The site on this target, a phage ABA sandwich domain-containing protein, posed a mixed chemical problem. Aliphatic side chains from its helices, strands and loops lay beside carboxylates and amides, so a binder had to cover nonpolar surface while satisfying the polar groups around it. The binder was a 114-residue nanobody, numbered sequentially along its chain rather than by an antibody convention.

Target sequence: MNKTDSIARRILGWKLNRWDRWYDYEKGVFIHDSEFQPEQNLDHAMIIVEKLEEIGFSYTTNGVSEVSFNDVRAKGETLQQAIINAAYSIIEKISITESGRIWRQIC

Starting nanobody: QVQLVESGGGLVQAGGSLRLSCAASGSISSSSPAGWYRQAPGKQRELVAAIVRKDEIVYADSVKGRFTLSRDNAKNTVYLQMNSLKPEDTAVYYCNVSSRRNYWGQGTQVTVSS

Structure prediction before any mutation:
């Protein structure tokens, strides 16, 4: 599973159906592939940022290639990639330290 | 569907100024990210400046303090004021608007001579 799929599942709370289409259970809508390509589309990457802010993270940037969510920092070749890398680092840190209980507190 | 038309590029001496304009021919949300990228020969396209959200503008470190991005919603236009230009600013500059779809202009050449 790539970083973007992990973010959609773990941060955005979306589910893949049996036809490999994302479903947003909270909003009751399907997410078409063209609607979520955060590696190439900054508006799509900002969906990740806005969700993390909604659940309590503080978003900051350093230039156009480094992003922080609280104390979790990441760089990328693009701003979109830096956002994806930082969000994925949050997922990795939660997976390393807890079996999911801390994730509910953070979410 | 949105078309983006860049203008304002050209040849300028180092220390000079240019103002790039990007006019959109279609409906775009004022909350959609919009900005400018540039690509020098043999290099990857890089973000120069973008309005990421209503009040959030990001700049590449190499242009901070010299370039100013602004948006005129009534004219559906994004501007890049480029001051204190350097030869290393030489590139093709592309306007980008990122909404549900990613829209790009055709590019405008900026050449800064020493």
């Amino acid at each position: 599973m790539n970083k973007t799929d992990s973010i959609a599942r773990r941060i955005l709370g979306w589910k893949l159906n049996r036809w490999d289409r994302w479903y947003d259970y909270e909003k009751g809508v399907f997410i078409h592939d063209s609607e979520f390509q955060p590696e190439q589309n900054l508006d799509h990457a900002m969906i990740i940022v806005e969700k993390l802010e909604e659940i309590g993270f503080s978003y900051t940037t350093n230039g156009v290639s480094e992003v922080s969510f609280n104390d979790v920092r990441a760089k990328g070749e693009t701003l979109q990639q830096a956002i994806i890398n930082a969000a994925y680092s949050i997922i990795e840190k939660i997976s390393i330290t807890e079996s999911g209980r801390i994730w509910r507190q953070i979410c | 569907q949105v078309q983006l038309v860049e203008s304002g590029g050209g040849l300028v001496q180092a220390g000079g100024s240019l103002r790039l304009s990007c006019a959109a021919s279609g409906s775009i949300s004022s909350s959609s990210p919009a900005g400018w990228y540039r690509q020098a020969p043999g290099k990857q396209r890089e973000l120069v400046a973008a309005i990421v959200r209503k009040d959030e503008i990001v700049y590449a470190d190499s242009v901070k303090g010299r370039f100013t991005l602004s948006r005129d919603n009534a004219k559906n236009t994004v501007y890049l004021q480029m001051n204190s230009l350097k030869p290393e600013d030489t590139a093709v500059y592309y306007c980008n608007v990122s909404s549900r779809r990613n829209y790009w202009g055709q590019g405008t050449q900026v050449t800064v001579s020493s």

All structures were predicted, and every effect came from comparing modelled interfaces rather than from measurement. Each trial mutated the best design so far, called the parent, and all mutations were in the nanobody.

In the starting model, CDR2 and nearby framework residues covered the target's Leu42, Met46, Thr61, Val64 and Leu79, while the binder's Arg53 paired with target Glu53. Pro33 of CDR1 rested on target Leu42 and Asp43, and CDR3 made polar contacts with target Glu35, Gln40, Asn41 and His44.

In the first trial, Ser99 to Thr in CDR3 was predicted to destabilize the complex severely. The serine had hydrogen-bonded through its backbone to target Asn41, whereas the variant had no reliable binding pose. Threonine keeps the hydroxyl but branches next to the main chain, which may have hindered the loop's close approach.

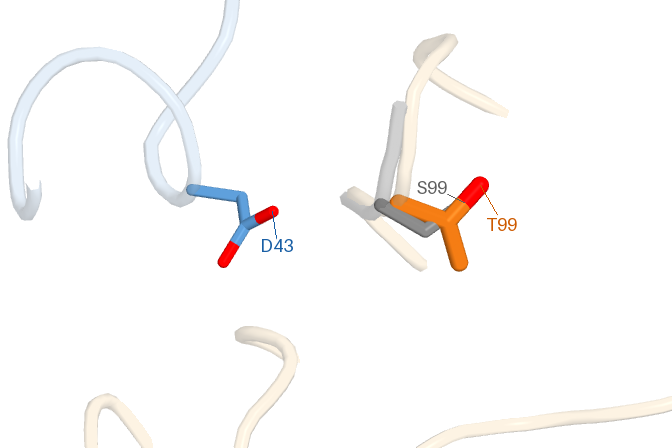
Ser99 to Thr, overlaid on the parent's pose near target Asp43, with the old side chain gray, the new one orange and target residues blue. The close-ups each come from a single predicted structure, whose polar contacts are dashed; the text goes by what most predictions agree on, which may be fewer bonds.

With Arg101 to Tyr, also in CDR3, the modelled interface improved. The arginine had only grazed target Asn41, and the tyrosine grazed both Asn41 and Ser34. Such marginal contacts did not explain the gain. The variant became the parent.

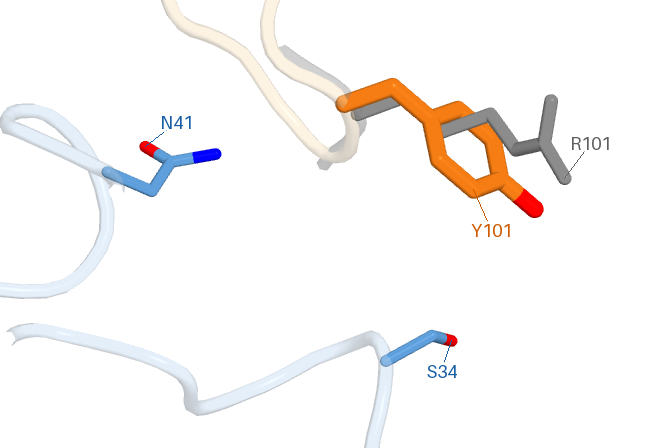
Arg101 to Tyr, with target Ser34 and Asn41.

Val52 to Leu in CDR2 made predicted binding stronger. In the parent, the valine lay against target Met46 alone, while the leucine reached Leu42, Met46 and Leu79. The binder's Ser98 also gained contact with target Asp43. The longer aliphatic side chain probably filled this hydrophobic patch more completely, and it was carried forward.

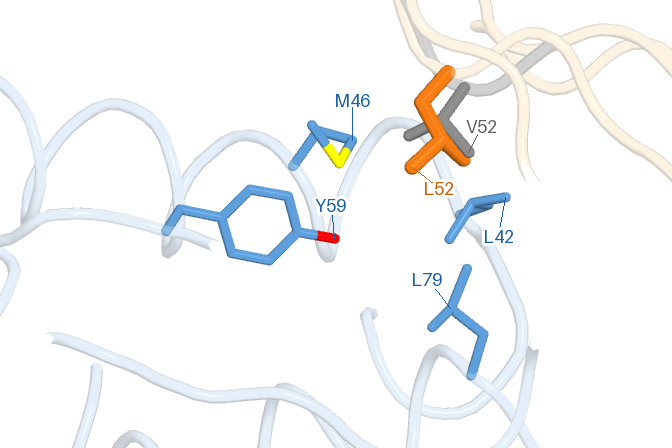
Val52 to Leu, among target Leu42, Met46, Tyr59 and Leu79.

Ser99 to Tyr weakened predicted binding. The serine's backbone hydrogen bonds to target Asn41 and His44 gave way to a glancing contact with Asp43. The binder's Arg100 gained a backbone hydrogen bond to Asp43 but lost its salt bridge to target Glu35, and binder Ala60 left target Val64. The ring appeared to displace CDR3, although size alone could not explain why threonine had cost more.

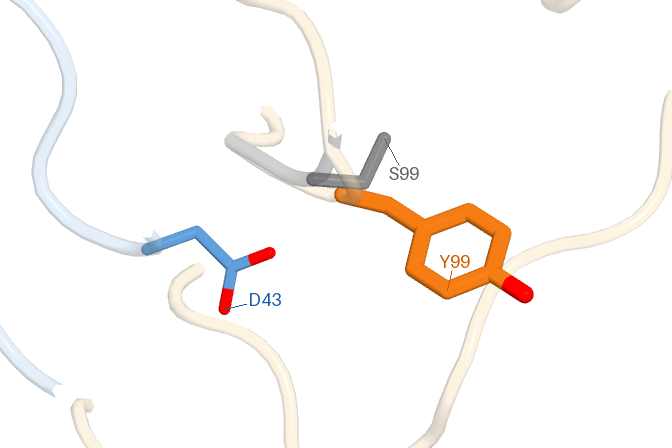
Ser99 to Tyr, beside target Asp43.

When Arg53 to Ala in CDR2 was combined with Ser98 to Glu in CDR3, the modelled interface deteriorated sharply. Arg53 had contacted target Met46 and paired with Glu53, and Ser98 had sat against target Leu42 and Asp43. The nanobody now adopted a different pose, in which Ala53 brushed target His32. There, Glu98 formed a salt bridge with target Arg18, hydrogen-bonded to Asn17 and Trp19, and lay against Phe30. Either the lost ion pair or a new carboxylate beside Asp43 could have disfavored the original pose.

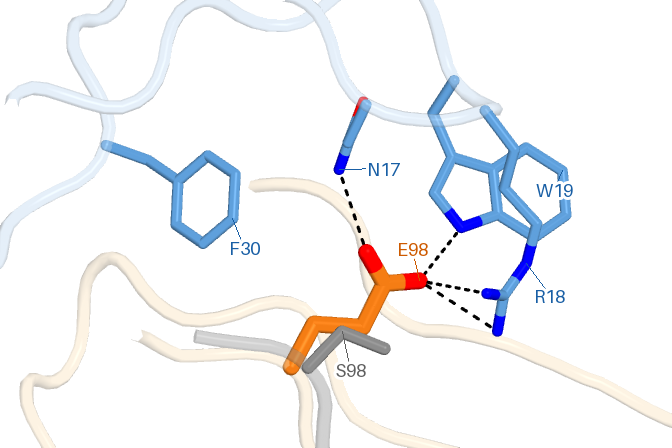
Ser98 to Glu, with the parent overlaid on the variant's pose, near target Asn17, Arg18, Trp19 and Phe30.

Together, Lys54 to Pro and Glu56 to Leu in CDR2 were predicted to stabilize the complex. Position 54 had no persistent target contact as either residue. Glu56 had scarcely reached the target's Tyr59, whereas Leu56 packed against it, and the binder's Arg53 lost contact with target Met46. Leucine plausibly suited the aromatic ring better than a carboxylate did, and proline may have stiffened the loop, but their contributions were not separated. Both were carried forward.

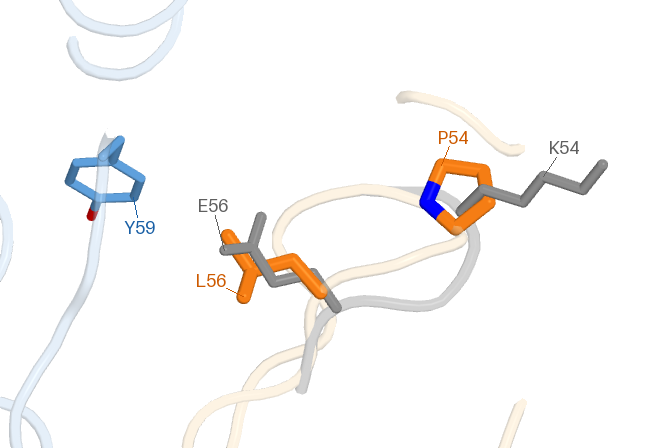
Glu56 to Leu and Lys54 to Pro, with target Tyr59.

Predicted binding was much weaker after Ser98 to Met. The serine had fitted against target Leu42 and Asp43, and the methionine variant could not be placed with confidence. Together with the earlier glutamate variant, this suggested little room for a long side chain, charged or not.

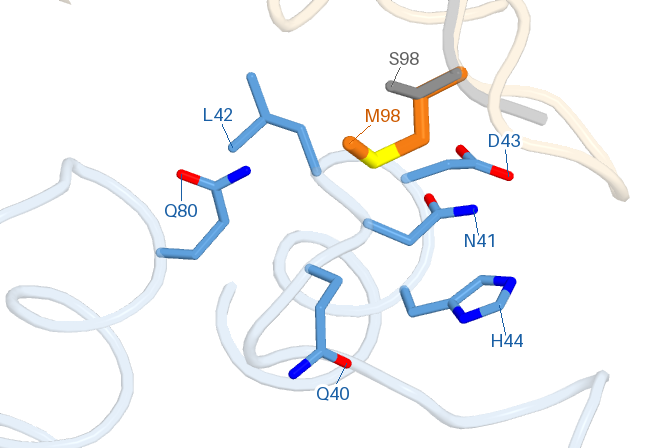
Ser98 to Met, overlaid on the parent's pose near target Gln40, Asn41, Leu42, Asp43, His44 and Gln80.

Mutating the binder's Tyr59 to Ser in CDR2 left the modelled interface essentially unchanged. Both residues only skimmed target Gly63 and Val64, so the ring apparently contributed little. The parent was retained.

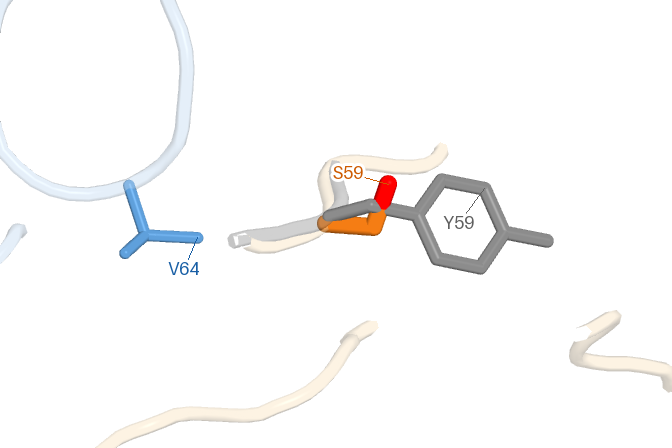
Binder Tyr59 to Ser, near target Val64.

The binder's Tyr59 to Thr likewise had no clear effect on predicted binding. Threonine kept the same faint contact with target Gly63 and Val64, and binder Arg53 returned to target Met46 without evident benefit.

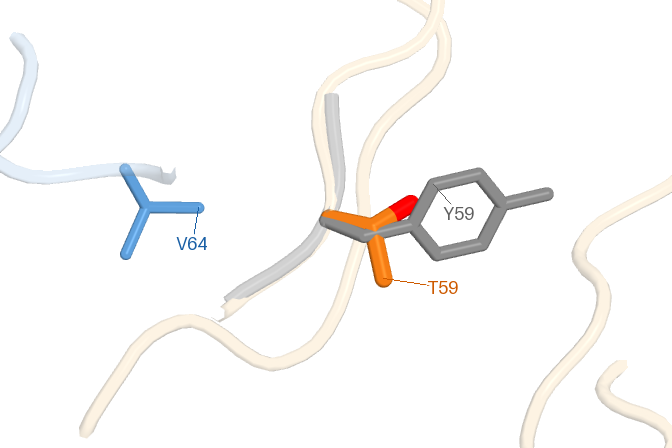
Binder Tyr59 to Thr, near target Val64.

Ile57 to Thr in CDR2 was predicted to be neutral. Neither side chain made a lasting contact with the target, which probably explained why the added polarity mattered so little. Isoleucine was kept.

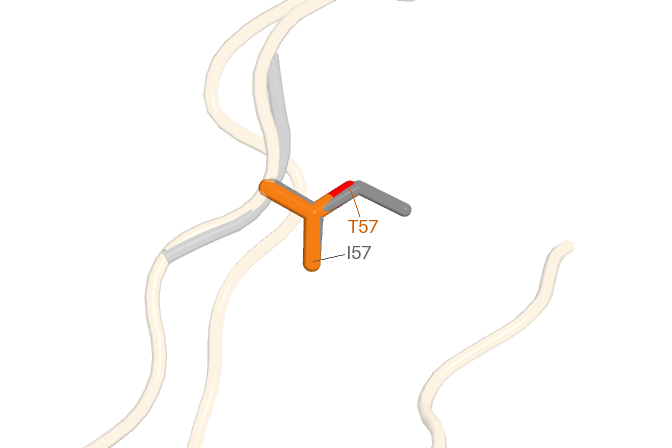
Ile57 to Thr, with no target residue near enough to be drawn.

The mutation Leu52 to Ile caused the modelled interface to deteriorate. Isoleucine contacted the same target residues, Leu42, Met46 and Leu79. Elsewhere, binder Arg53 regained target Met46, and binder Arg100 lost its backbone hydrogen bond to target Asn41. Isoleucine and valine both branch at the beta carbon and both fared worse than leucine, suggesting that shape mattered as well as hydrophobicity.

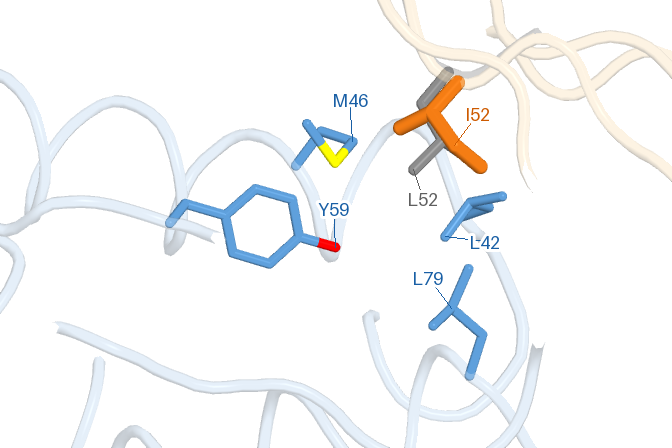
Leu52 to Ile, among target Leu42, Met46, Tyr59 and Leu79.

In CDR1, Ser31 to Lys with Pro33 to Met was predicted to destabilize the complex greatly. Lys31, like the serine, made only slight contact with target Asp43. Met33 kept the proline's contacts with target Leu42 and Asp43 and added a backbone hydrogen bond to Asp43, while binder Arg100 lost its bond to target Asn41. These changes hardly accounted for so large a decline. Losing proline's rigidity may have contributed, but neither mutation was tested alone.

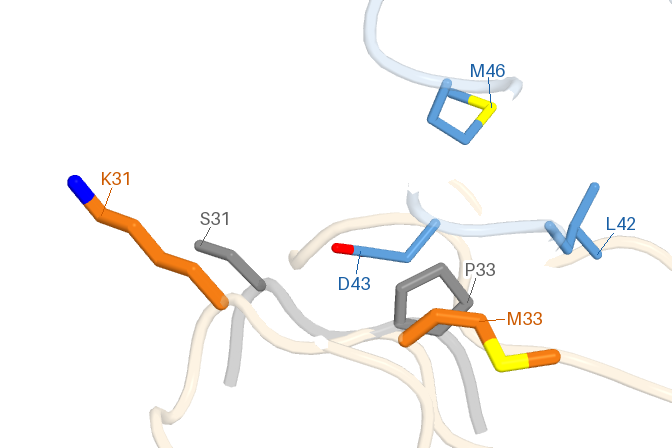
Pro33 to Met and Ser31 to Lys, with target Leu42, Asp43 and Met46.

Ser31 to Arg left predicted binding about level with the parent's and was not adopted. The arginine exchanged a faint contact with target Asp43 for a salt bridge to Glu50, and binder Arg53 regained target Met46. Binder Arg100 again lost its hydrogen bond to target Asn41. These effects may have cancelled, or the new ion pair may have been too exposed to add much. The tolerance of a positive charge here cast suspicion on Met33 in the preceding trial.

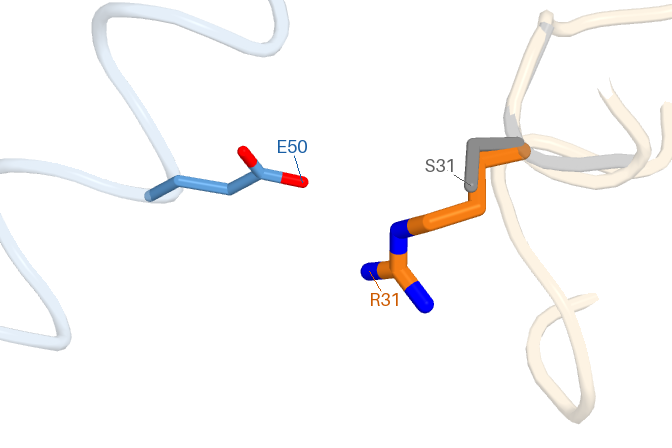
Ser31 to Arg, with target Glu50.

The modelled interface deteriorated drastically with Asn102 to Gly in CDR3. The asparagine had hydrogen-bonded to the backbone of target Gln40 and rested against Asn41, and no dependable pose emerged without it. Glycine removed the amide and probably loosened the loop as well.

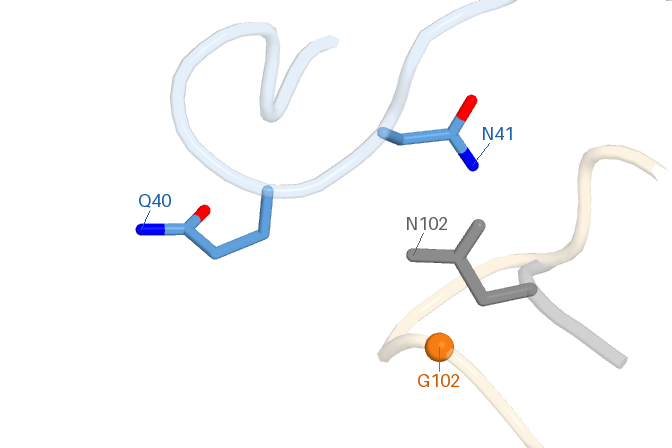
Asn102 to Gly, overlaid on the parent's pose near target Gln40 and Asn41.

Arg100 to Val in CDR3 made predicted binding far weaker. The arginine had lain along target Glu35 and formed a salt bridge with it, while its backbone bonded to Asn41 and His44. The variant had no well-defined pose. A short, branched, uncharged side chain could not pair with the carboxylate and may also have disturbed the backbone bonds.

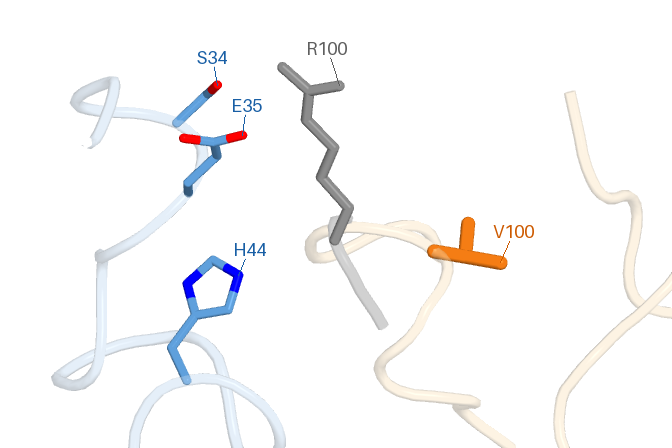
Arg100 to Val, overlaid on the parent's pose near target Ser34, Glu35 and His44.

With the binder's Tyr59 to His, the predicted stability of the complex held steady. The smaller, more polar ring remained at the fringe of target Gly63 and Val64, as tyrosine had, and the parent stood.

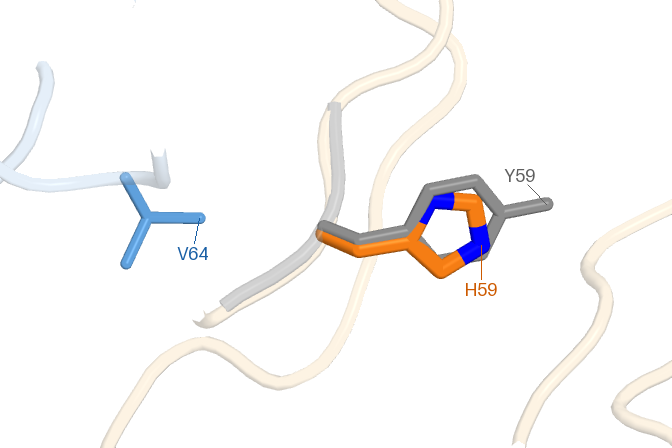
Binder Tyr59 to His, near target Val64.

Combining Leu52 to Val with Ser99 to Phe was predicted to destabilize the complex heavily. Leu52 had covered target Leu42, Met46 and Leu79, and Ser99 had bonded to target Asn41 and His44, but the double mutant gave no trustworthy pose. Valine had supported a pose in earlier designs, so the phenylalanine was the likelier disruption, though both may have contributed.

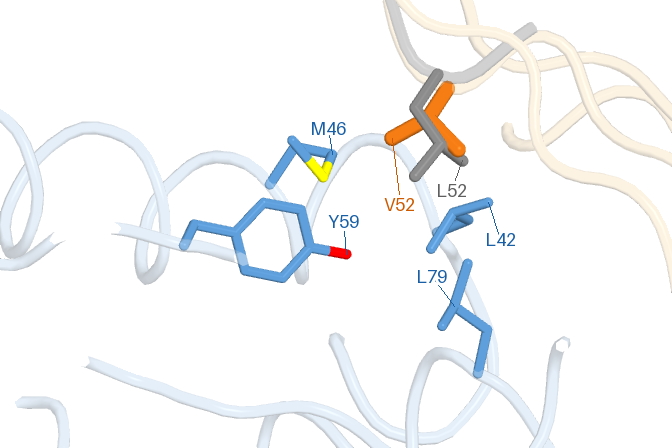
The Leu52 to Val site, with target Leu42, Met46, Tyr59 and Leu79.

The binder's Tyr59 to Ala produced no appreciable change in the modelled interface and was not kept. Alanine made the same marginal contact with target Gly63 and Val64, consistent with a position that needed neither a ring nor a hydroxyl.

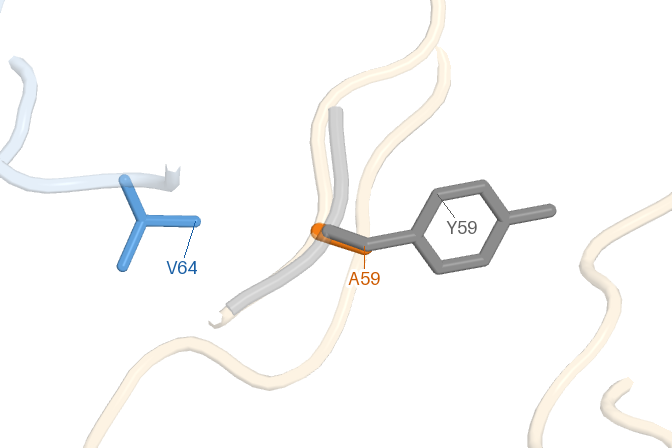
Binder Tyr59 to Ala, near target Val64.

The best design overall carried Val52 to Leu, Lys54 to Pro, Glu56 to Leu and Arg101 to Tyr. Its interface was modelled with confidence, and its predicted binding was far stronger than that of the starting nanobody.

Final nanobody: QVQLVESGGGLVQAGGSLRLSCAASGSISSSSPAGWYRQAPGKQRELVAAILRPDLIVYADSVKGRFTLSRDNAKNTVYLQMNSLKPEDTAVYYCNVSSRYNYWGQGTQVTVSS

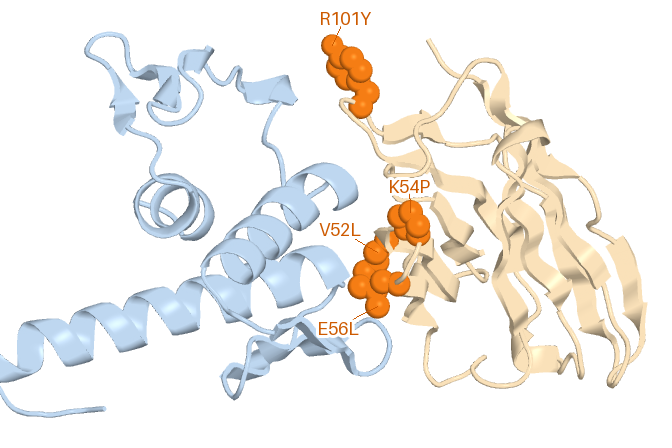
The whole final complex, with the target pale blue, the binder pale orange and the side chains that differ from the start as orange spheres.

The predictions favored a binder with well-fitted aliphatic side chains on the target's nonpolar surface. Leucine at binder position 52 suited target Leu42, Met46 and Leu79 better than valine or isoleucine, and Leu56 against target Tyr59 was favored in combination with Pro54. The binder's Leu47, Val58 and Ala60 covered the area around target Val64 but were never varied. Binder Pro33 on target Leu42 and Asp43, and binder Arg53 opposite target Glu53, appeared worth keeping, although each was changed only alongside another mutation.

On the polar side, the predictions favored small serines at binder positions 98 and 99, arginine at 100 for target Glu35, and asparagine at 102 for the backbone of target Gln40, with the CDR3 backbone bonded to target Asn41 and His44. Tyrosine was preferred to arginine at binder position 101, while positions 31, 57 and 59 tolerated the single mutations tried without gain. The changes to avoid were larger side chains at 98 or 99, beta branching at 52, and loss of the polar side chains at 100 and 102.